Q: Which surface of the target does the binder cover?

A: The target is an SgcJ/EcaC family oxidoreductase from Streptomyces phaeochromogenes. The binder covers an exposed strand edge and the neighbouring helix near the N-terminus. All structures and binding outcomes here are computed, not measured.

Q: The target sequence is MGSAGSALPQLKRLIQRQADAWNRGDGTAFANTYAEDAEFITFDGTHLRGRPEMARNFQIYFDHYTKGTRLVFTKVPVTLRYPTPTTAVMITNGCVANPGEPECRPDSHSVQTYVAAHRERGWELVSFQNTRVQNLLPPPRT

The starting 66-residue minibinder is LVEAYSKGNQAIFIDEDGDKWLAFLDNGEHVLQLISDEEFDKLAKEFSSELNDFGLKVIKEYVLDD

The two are predicted to dock like this:
Amino acid sequence: MGSAGSALPQLKRLIQRQADAWNRGDGTAFANTYAEDAEFITFDGTHLRGRPEMARNFQIYFDHYTKGTRLVFTKVPVTLRYPTPTTAVMITNGCVANPGEPECRPDSHSVQTYVAAHRERGWELVSFQNTRVQNLLPPPRT
Amino acid sequence: LVEAYSKGNQAIFIDEDGDKWLAFLDNGEHVLQLISDEEFDKLAKEFSSELNDFGLKVIKEYVLDD
Repeated sequence: MGSAGSALPQLKRLIQRQADAWNRGDGTAFANTYAEDAEFITFDGTHLRGRPEMARNFQIYFDHYTKGTRLVFTKVPVTLRYPTPTTAVMITNGCVANPGEPECRPDSHSVQTYVAAHRERGWELVSFQNTRVQNLLPPPRT
Repeated sequence: LVEAYSKGNQAIFIDEDGDKWLAFLDNGEHVLQLISDEEFDKLAKEFSSELNDFGLKVIKEYVLDD
């Protein structure tokens, strides 16, 4: 029961709502895809705690840095693991596309870890961390 | 849920979005992994379309939308 059994479709819907909020540049809507007490770690290591802080910081980010861009999830989820019936760890792959461009920026490919918990109102995202795919060493010359 | 198959402690299924999944137990935890069309087709030939207890549990507990 309060079983995790319906998690896959609920989590997919949460991720889509998050992308939709990004695409609109709506910081409050973005933050509302997370639990009130969620913790969010940005790709550059900034640690945001709770919806109000997330909403403010994402609104500034959308207004100044990502206006017009689209958040694209290329695989959602790649893996979904249930350490307990009410806890899920979800791995996703995503990237960001410029306005009007069909493909993502090459340097924006990233891997996300989400932690979700099943609570009274269903599945909620409680933690997030984003890591950009990087090539830290150039390929050997041959 | 579009279709599902199972064998032993493994199941595969296609969800309503057309994504193809392998489900299994790893250290007692349920895991769902996205798999390719090719891997799905290969396993579908090997697995049974009459779901065993594991497959039924996976579909009921983790896949069907309430």

What does H30Y do to the binder?

A: H30, in its fourth strand, pairs backbones with target Y82. The change is predicted to be helpful and is carried forward. Tyrosine keeps the hydrogen bond and also packs against Y82, so the larger ring probably adds useful contact.

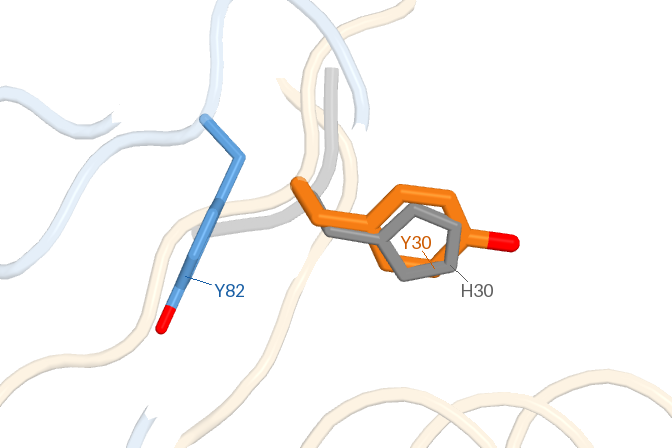
H30Y beside target Y82, with the old side chain gray, the new one orange and target residues blue. Only one of the repeated predictions is pictured each time, with dashes for its possible hydrogen bonds; some don't hold up in repeat predictions, and the text doesn't count them.

Q: What about F13I/E29F/L34Y/V63L?

A: On the target, F13 touches L8, E29 meets R81 and P83, L34 lies against V76 and V78, and helical V63 grazes P9. Predicted affinity decreases sharply. Y34 keeps its partners and L63 reaches L8, but I13 loses steady contact and F29 gives up the R81 salt bridge. Those losses may matter, though no single change can be blamed.

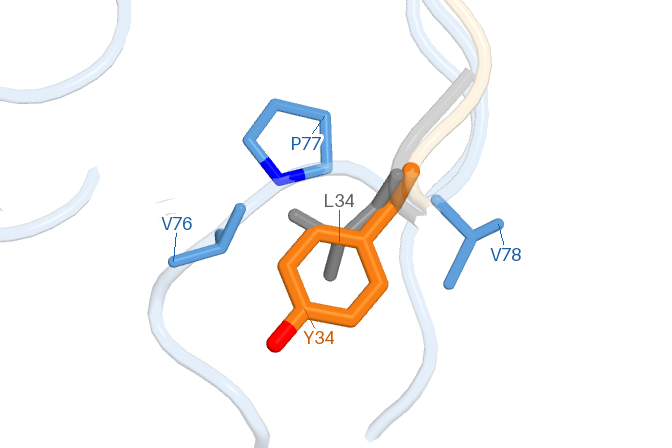
L34Y with target V76, P77 and V78.

Q: And L32I?

A: L32 pairs backbones with target L80 and packs against L8, L80 and Y82. The swap is predicted to be harmless, but is not kept. Isoleucine retains the backbone bond and Y82 contact, while binder Q33 gains target T79, perhaps offsetting the lost packing.

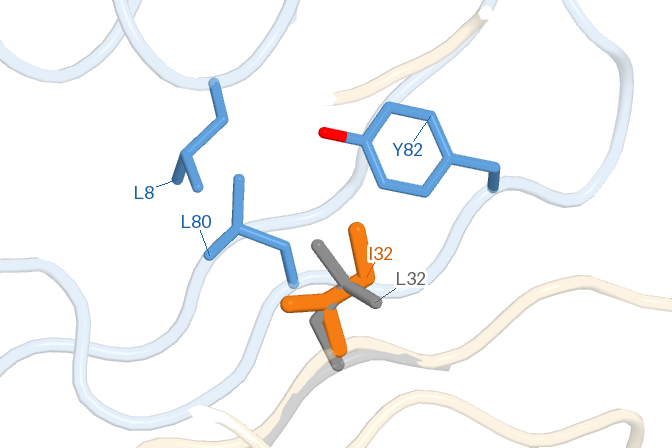
L32I with target L8, L80 and Y82.

Q: How does D15Y/D17W/W21Y/D65M fare?

A: D15 and D17 form salt bridges with target K12, and D65 with target R13. W21 sits against target L8, V76, P77 and L80. The set is predicted to be very harmful. No reliable binding arrangement emerges, so new contacts cannot be read. Removing three acids facing a positive helix is a plausible cause.

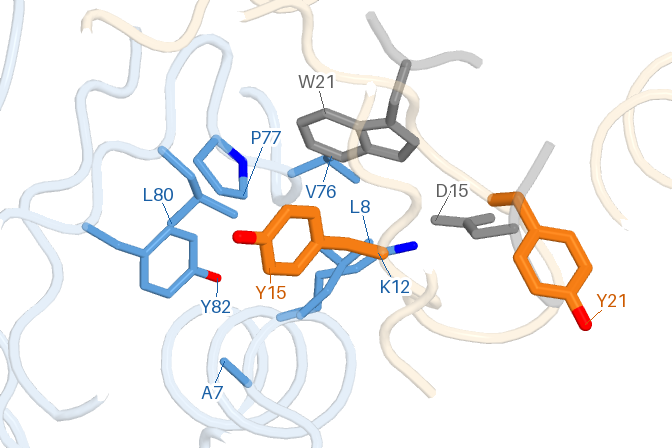
W21Y and D15Y laid onto the earlier design's pose, near target L8, K12, V76 and P77.

Q: What happens with E29Y?

A: E29, in the fourth strand, forms a salt bridge with target R81 and touches P83. Predicted affinity decreases. Tyrosine rests against Y82 and P83, which apparently does not repay the lost charge pair.

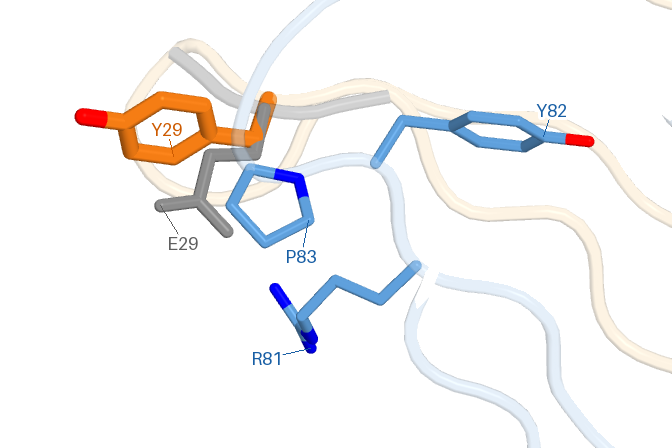
E29Y with target R81, Y82 and P83.

Q: And D26Y?

A: D26, in the third strand, packs against target R81 and pairs with its charge. This is predicted to be harmful. Tyrosine hardly reaches R81, suggesting that the arginine is better served by an acid here.

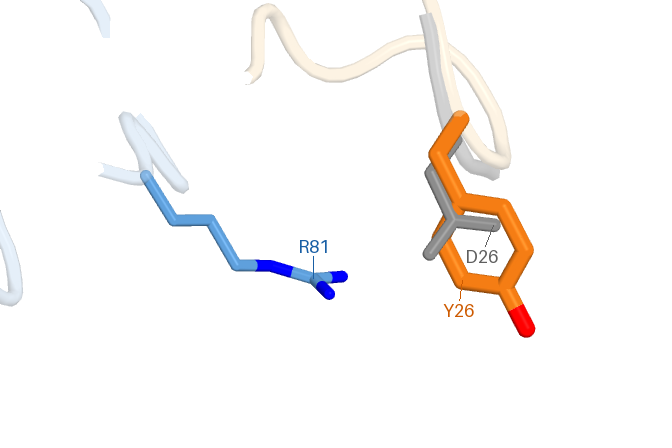
D26Y beside target R81.

Q: What does F13R do?

A: Binder F13, in the second strand, rests on target L8. Predicted affinity decreases steeply. Arginine finds no lasting partner, and several contacts elsewhere disappear. A charged chain probably suits leucine poorly, and the ring may also support the binder's fold.

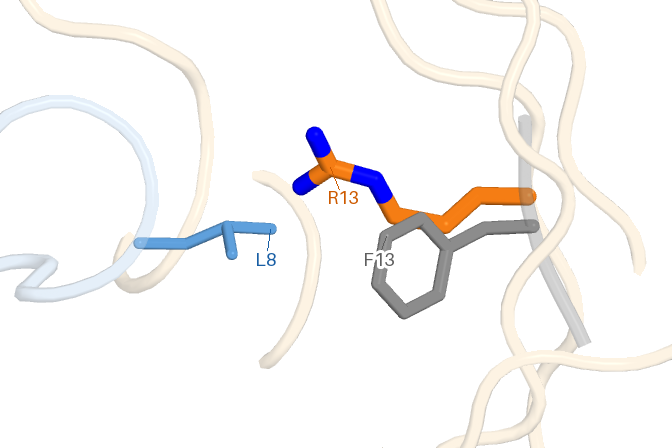
F13R near target L8.

Q: How about D17E?

A: D17 reaches from a loop to form a salt bridge with target K12. The change is predicted to be harmless and is left out. Glutamate makes the same bridge, the flexible lysine presumably accommodating its extra length.

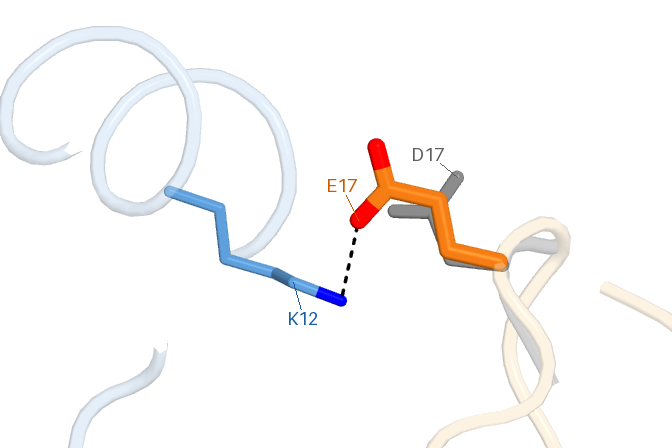
D17E beside target K12.

Q: And E29L?

A: This replaces the glutamate that meets target R81 and P83. Predicted affinity decreases. Leucine keeps only P83. Like tyrosine, it cannot form the salt bridge, which points to the charge as what matters.

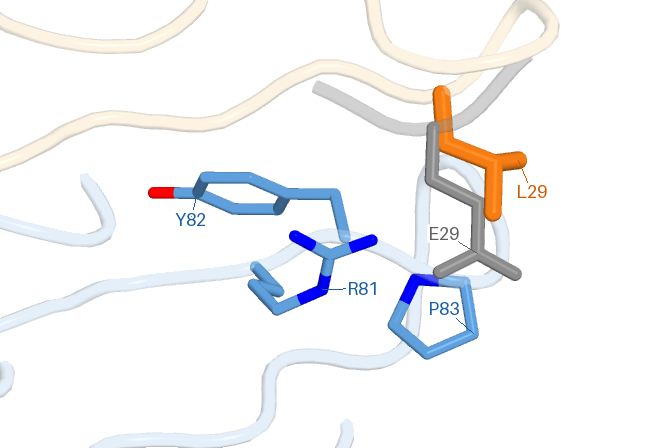
E29L with target R81, Y82 and P83.

Q: What about D19E?

A: D19, in the third strand, pairs with target K12 and touches V76. Predicted affinity holds steady, and the change is not adopted. Glutamate loses V76 but keeps the salt bridge, likely the more important contact.

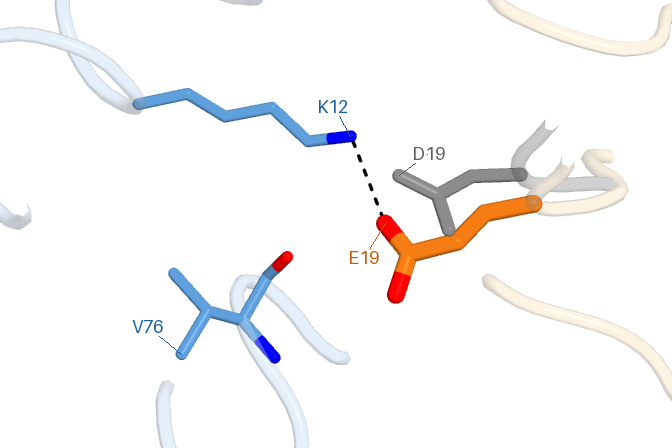
D19E with target K12 and V76.

Q: What does W21Y do alone?

A: W21, also in the third strand, packs against target L8, V76, P77 and L80. Predicted affinity increases, so Y21 joins Y30 in the best design so far. Tyrosine still touches L8 and P77 and adds hydrogen bonds to the backbone of V76 and P77. Its hydroxyl probably satisfies exposed polar groups in that loop. The earlier set containing W21Y thus likely suffered from its other changes, or from the combination.

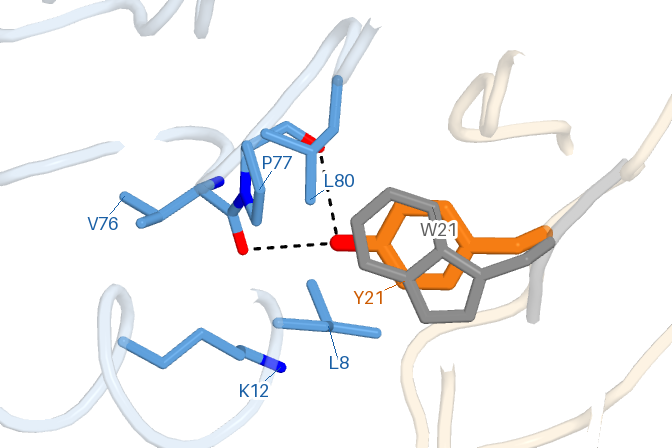
W21Y with target L8, K12, V76, P77 and L80.

Q: And V63I?

A: V63, in the second helix, only brushes target P9. The change is predicted to be harmless and is not retained. I63 makes a backbone hydrogen bond to target S6, but the extra methyl group seems to find little to do.

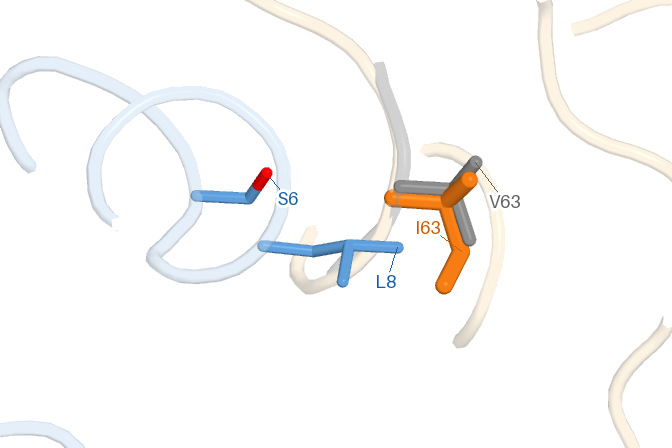
V63I with target S6 and L8.

Q: How does Y30L/V31R/L34F/D65A fare?

A: Y30 pairs backbones with target Y82, V31 touches R81, L34 meets K75 and V78, and D65 contacts P9 and R13. Together the changes are predicted to be severely harmful. F34 keeps its backbone bond, but L30 loses its own and A65 loses the salt bridge. R31 puts a positive charge beside target R81, whose bridge to binder D26 disappears. Repulsion and weaker strand pairing may both contribute.

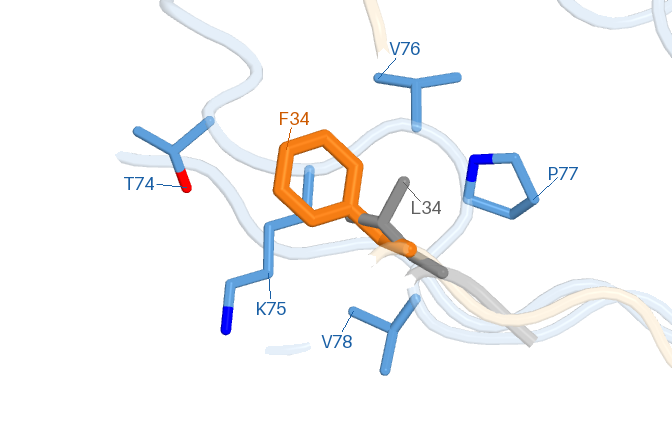
L34F with target K75, V76, P77 and V78.

Q: What about D53P?

A: D53 lies in the second helix, with no lasting target contact. Predicted affinity decreases. Proline makes none either, though binder L32 loses target L8. Local contacts do not explain the result, but proline lacks a backbone NH and may distort the helix.

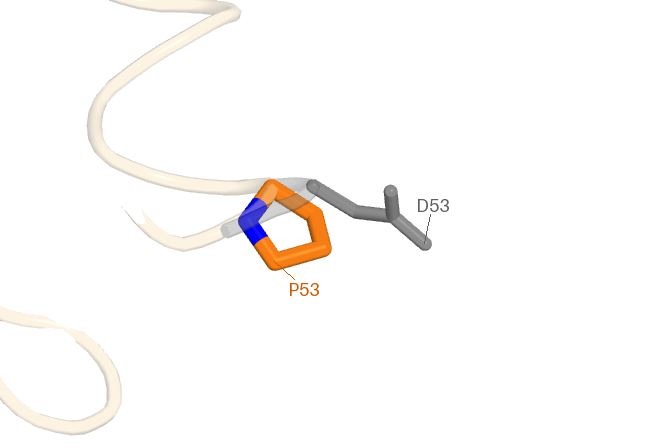
D53P, with no target residue close enough to be drawn.

Q: And D17W/E29D/L32I/L64I?

A: D17 pairs with target K12, E29 meets R81, Y82 and P83, L32 touches L8 and L80, and loop residue L64 bonds through its backbone to S6. The combination is predicted to be helpful, and all four are carried forward. W17 trades its salt bridge for packing on P9 and K12, while binder D15 and D19 still pair with that lysine. D29 keeps the R81 bridge, both isoleucines keep their backbone bonds, and binder Q33 gains T79. Added packing with both target charges still matched may explain the gain, but no change can be credited separately.

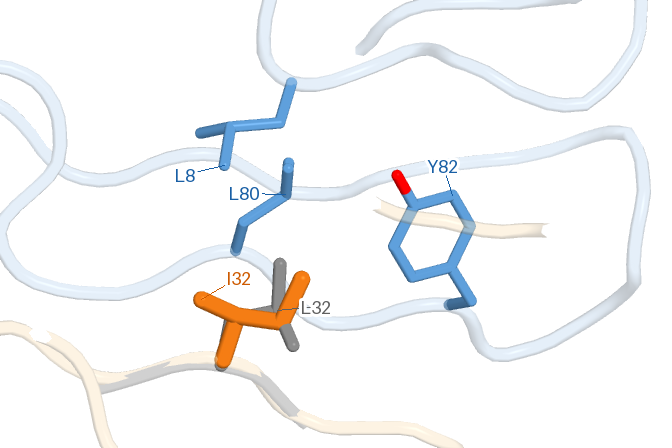
L32I with target L8, L80 and Y82.

Q: What happens with F13Y/D15S/V31I/Y62E?

A: F13 touches target L8, D15 pairs with K12, V31 rests on R81, and helical Y62 on Y82. Predicted affinity decreases greatly. The binder shifts, with Y13 and S15 losing steady contact and binder D19 leaving K12 for K75. I31 stays on R81, while E62 meets S6 and L8. A weaker hold on the target helix is a possible cause, though the changes cannot be separated.

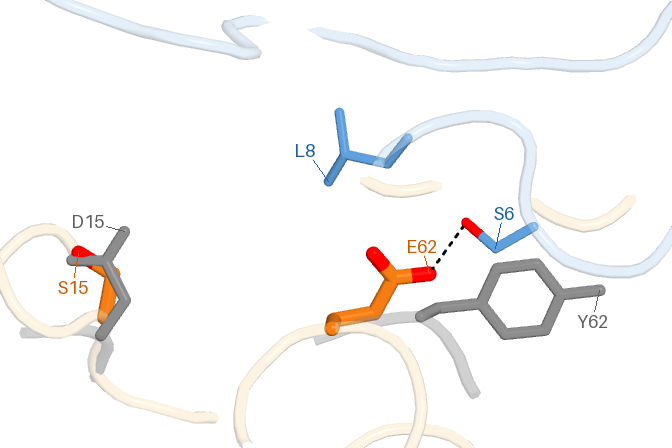
Y62E and D15S near target S6 and L8, with the old binder laid onto the new pose.

Q: Which design is best overall?

A: The one carrying D17W/W21Y/E29D/H30Y/L32I/L64I. Its predicted affinity is far above that of the start, and its interface is modelled with confidence.

Its sequence is LVEAYSKGNQAIFIDEWGDKYLAFLDNGDYVIQLISDEEFDKLAKEFSSELNDFGLKVIKEYVIDD

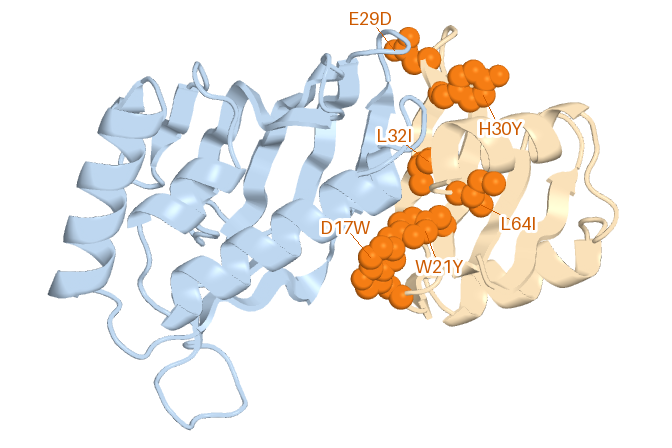
The final complex, with the target pale blue, the binder pale orange and side chains that differ from the start as orange spheres.

Q: What does this target want from a binder?

A: The predictions favor a strand that pairs edge to edge, with binder positions 30, 32 and 34 bonding to the backbone of target Y82, L80 and V78. They favor tyrosine at binder 30 for packing on Y82, and at 21 for combining packing with hydrogen bonding. Phenylalanine at 13 covers target L8, and leucine or isoleucine serves at 32.

They also favor acids facing the target's positive residues: binder 26 and 29 for R81, 15 and 19 for K12, and 65 for R13. The evidence is firmest at 26 and 29, since the acids at 15 and 65 are only removed alongside other changes. Tryptophan fits at 17 in a design that keeps the neighbouring acids.

The predictions argue against trading the R81 salt bridges for hydrophobic bulk, putting arginine at binder 13, or placing proline in the second helix. Less certainly, they disfavor a positive charge beside R81 and stripping several acids away from the target helix at once.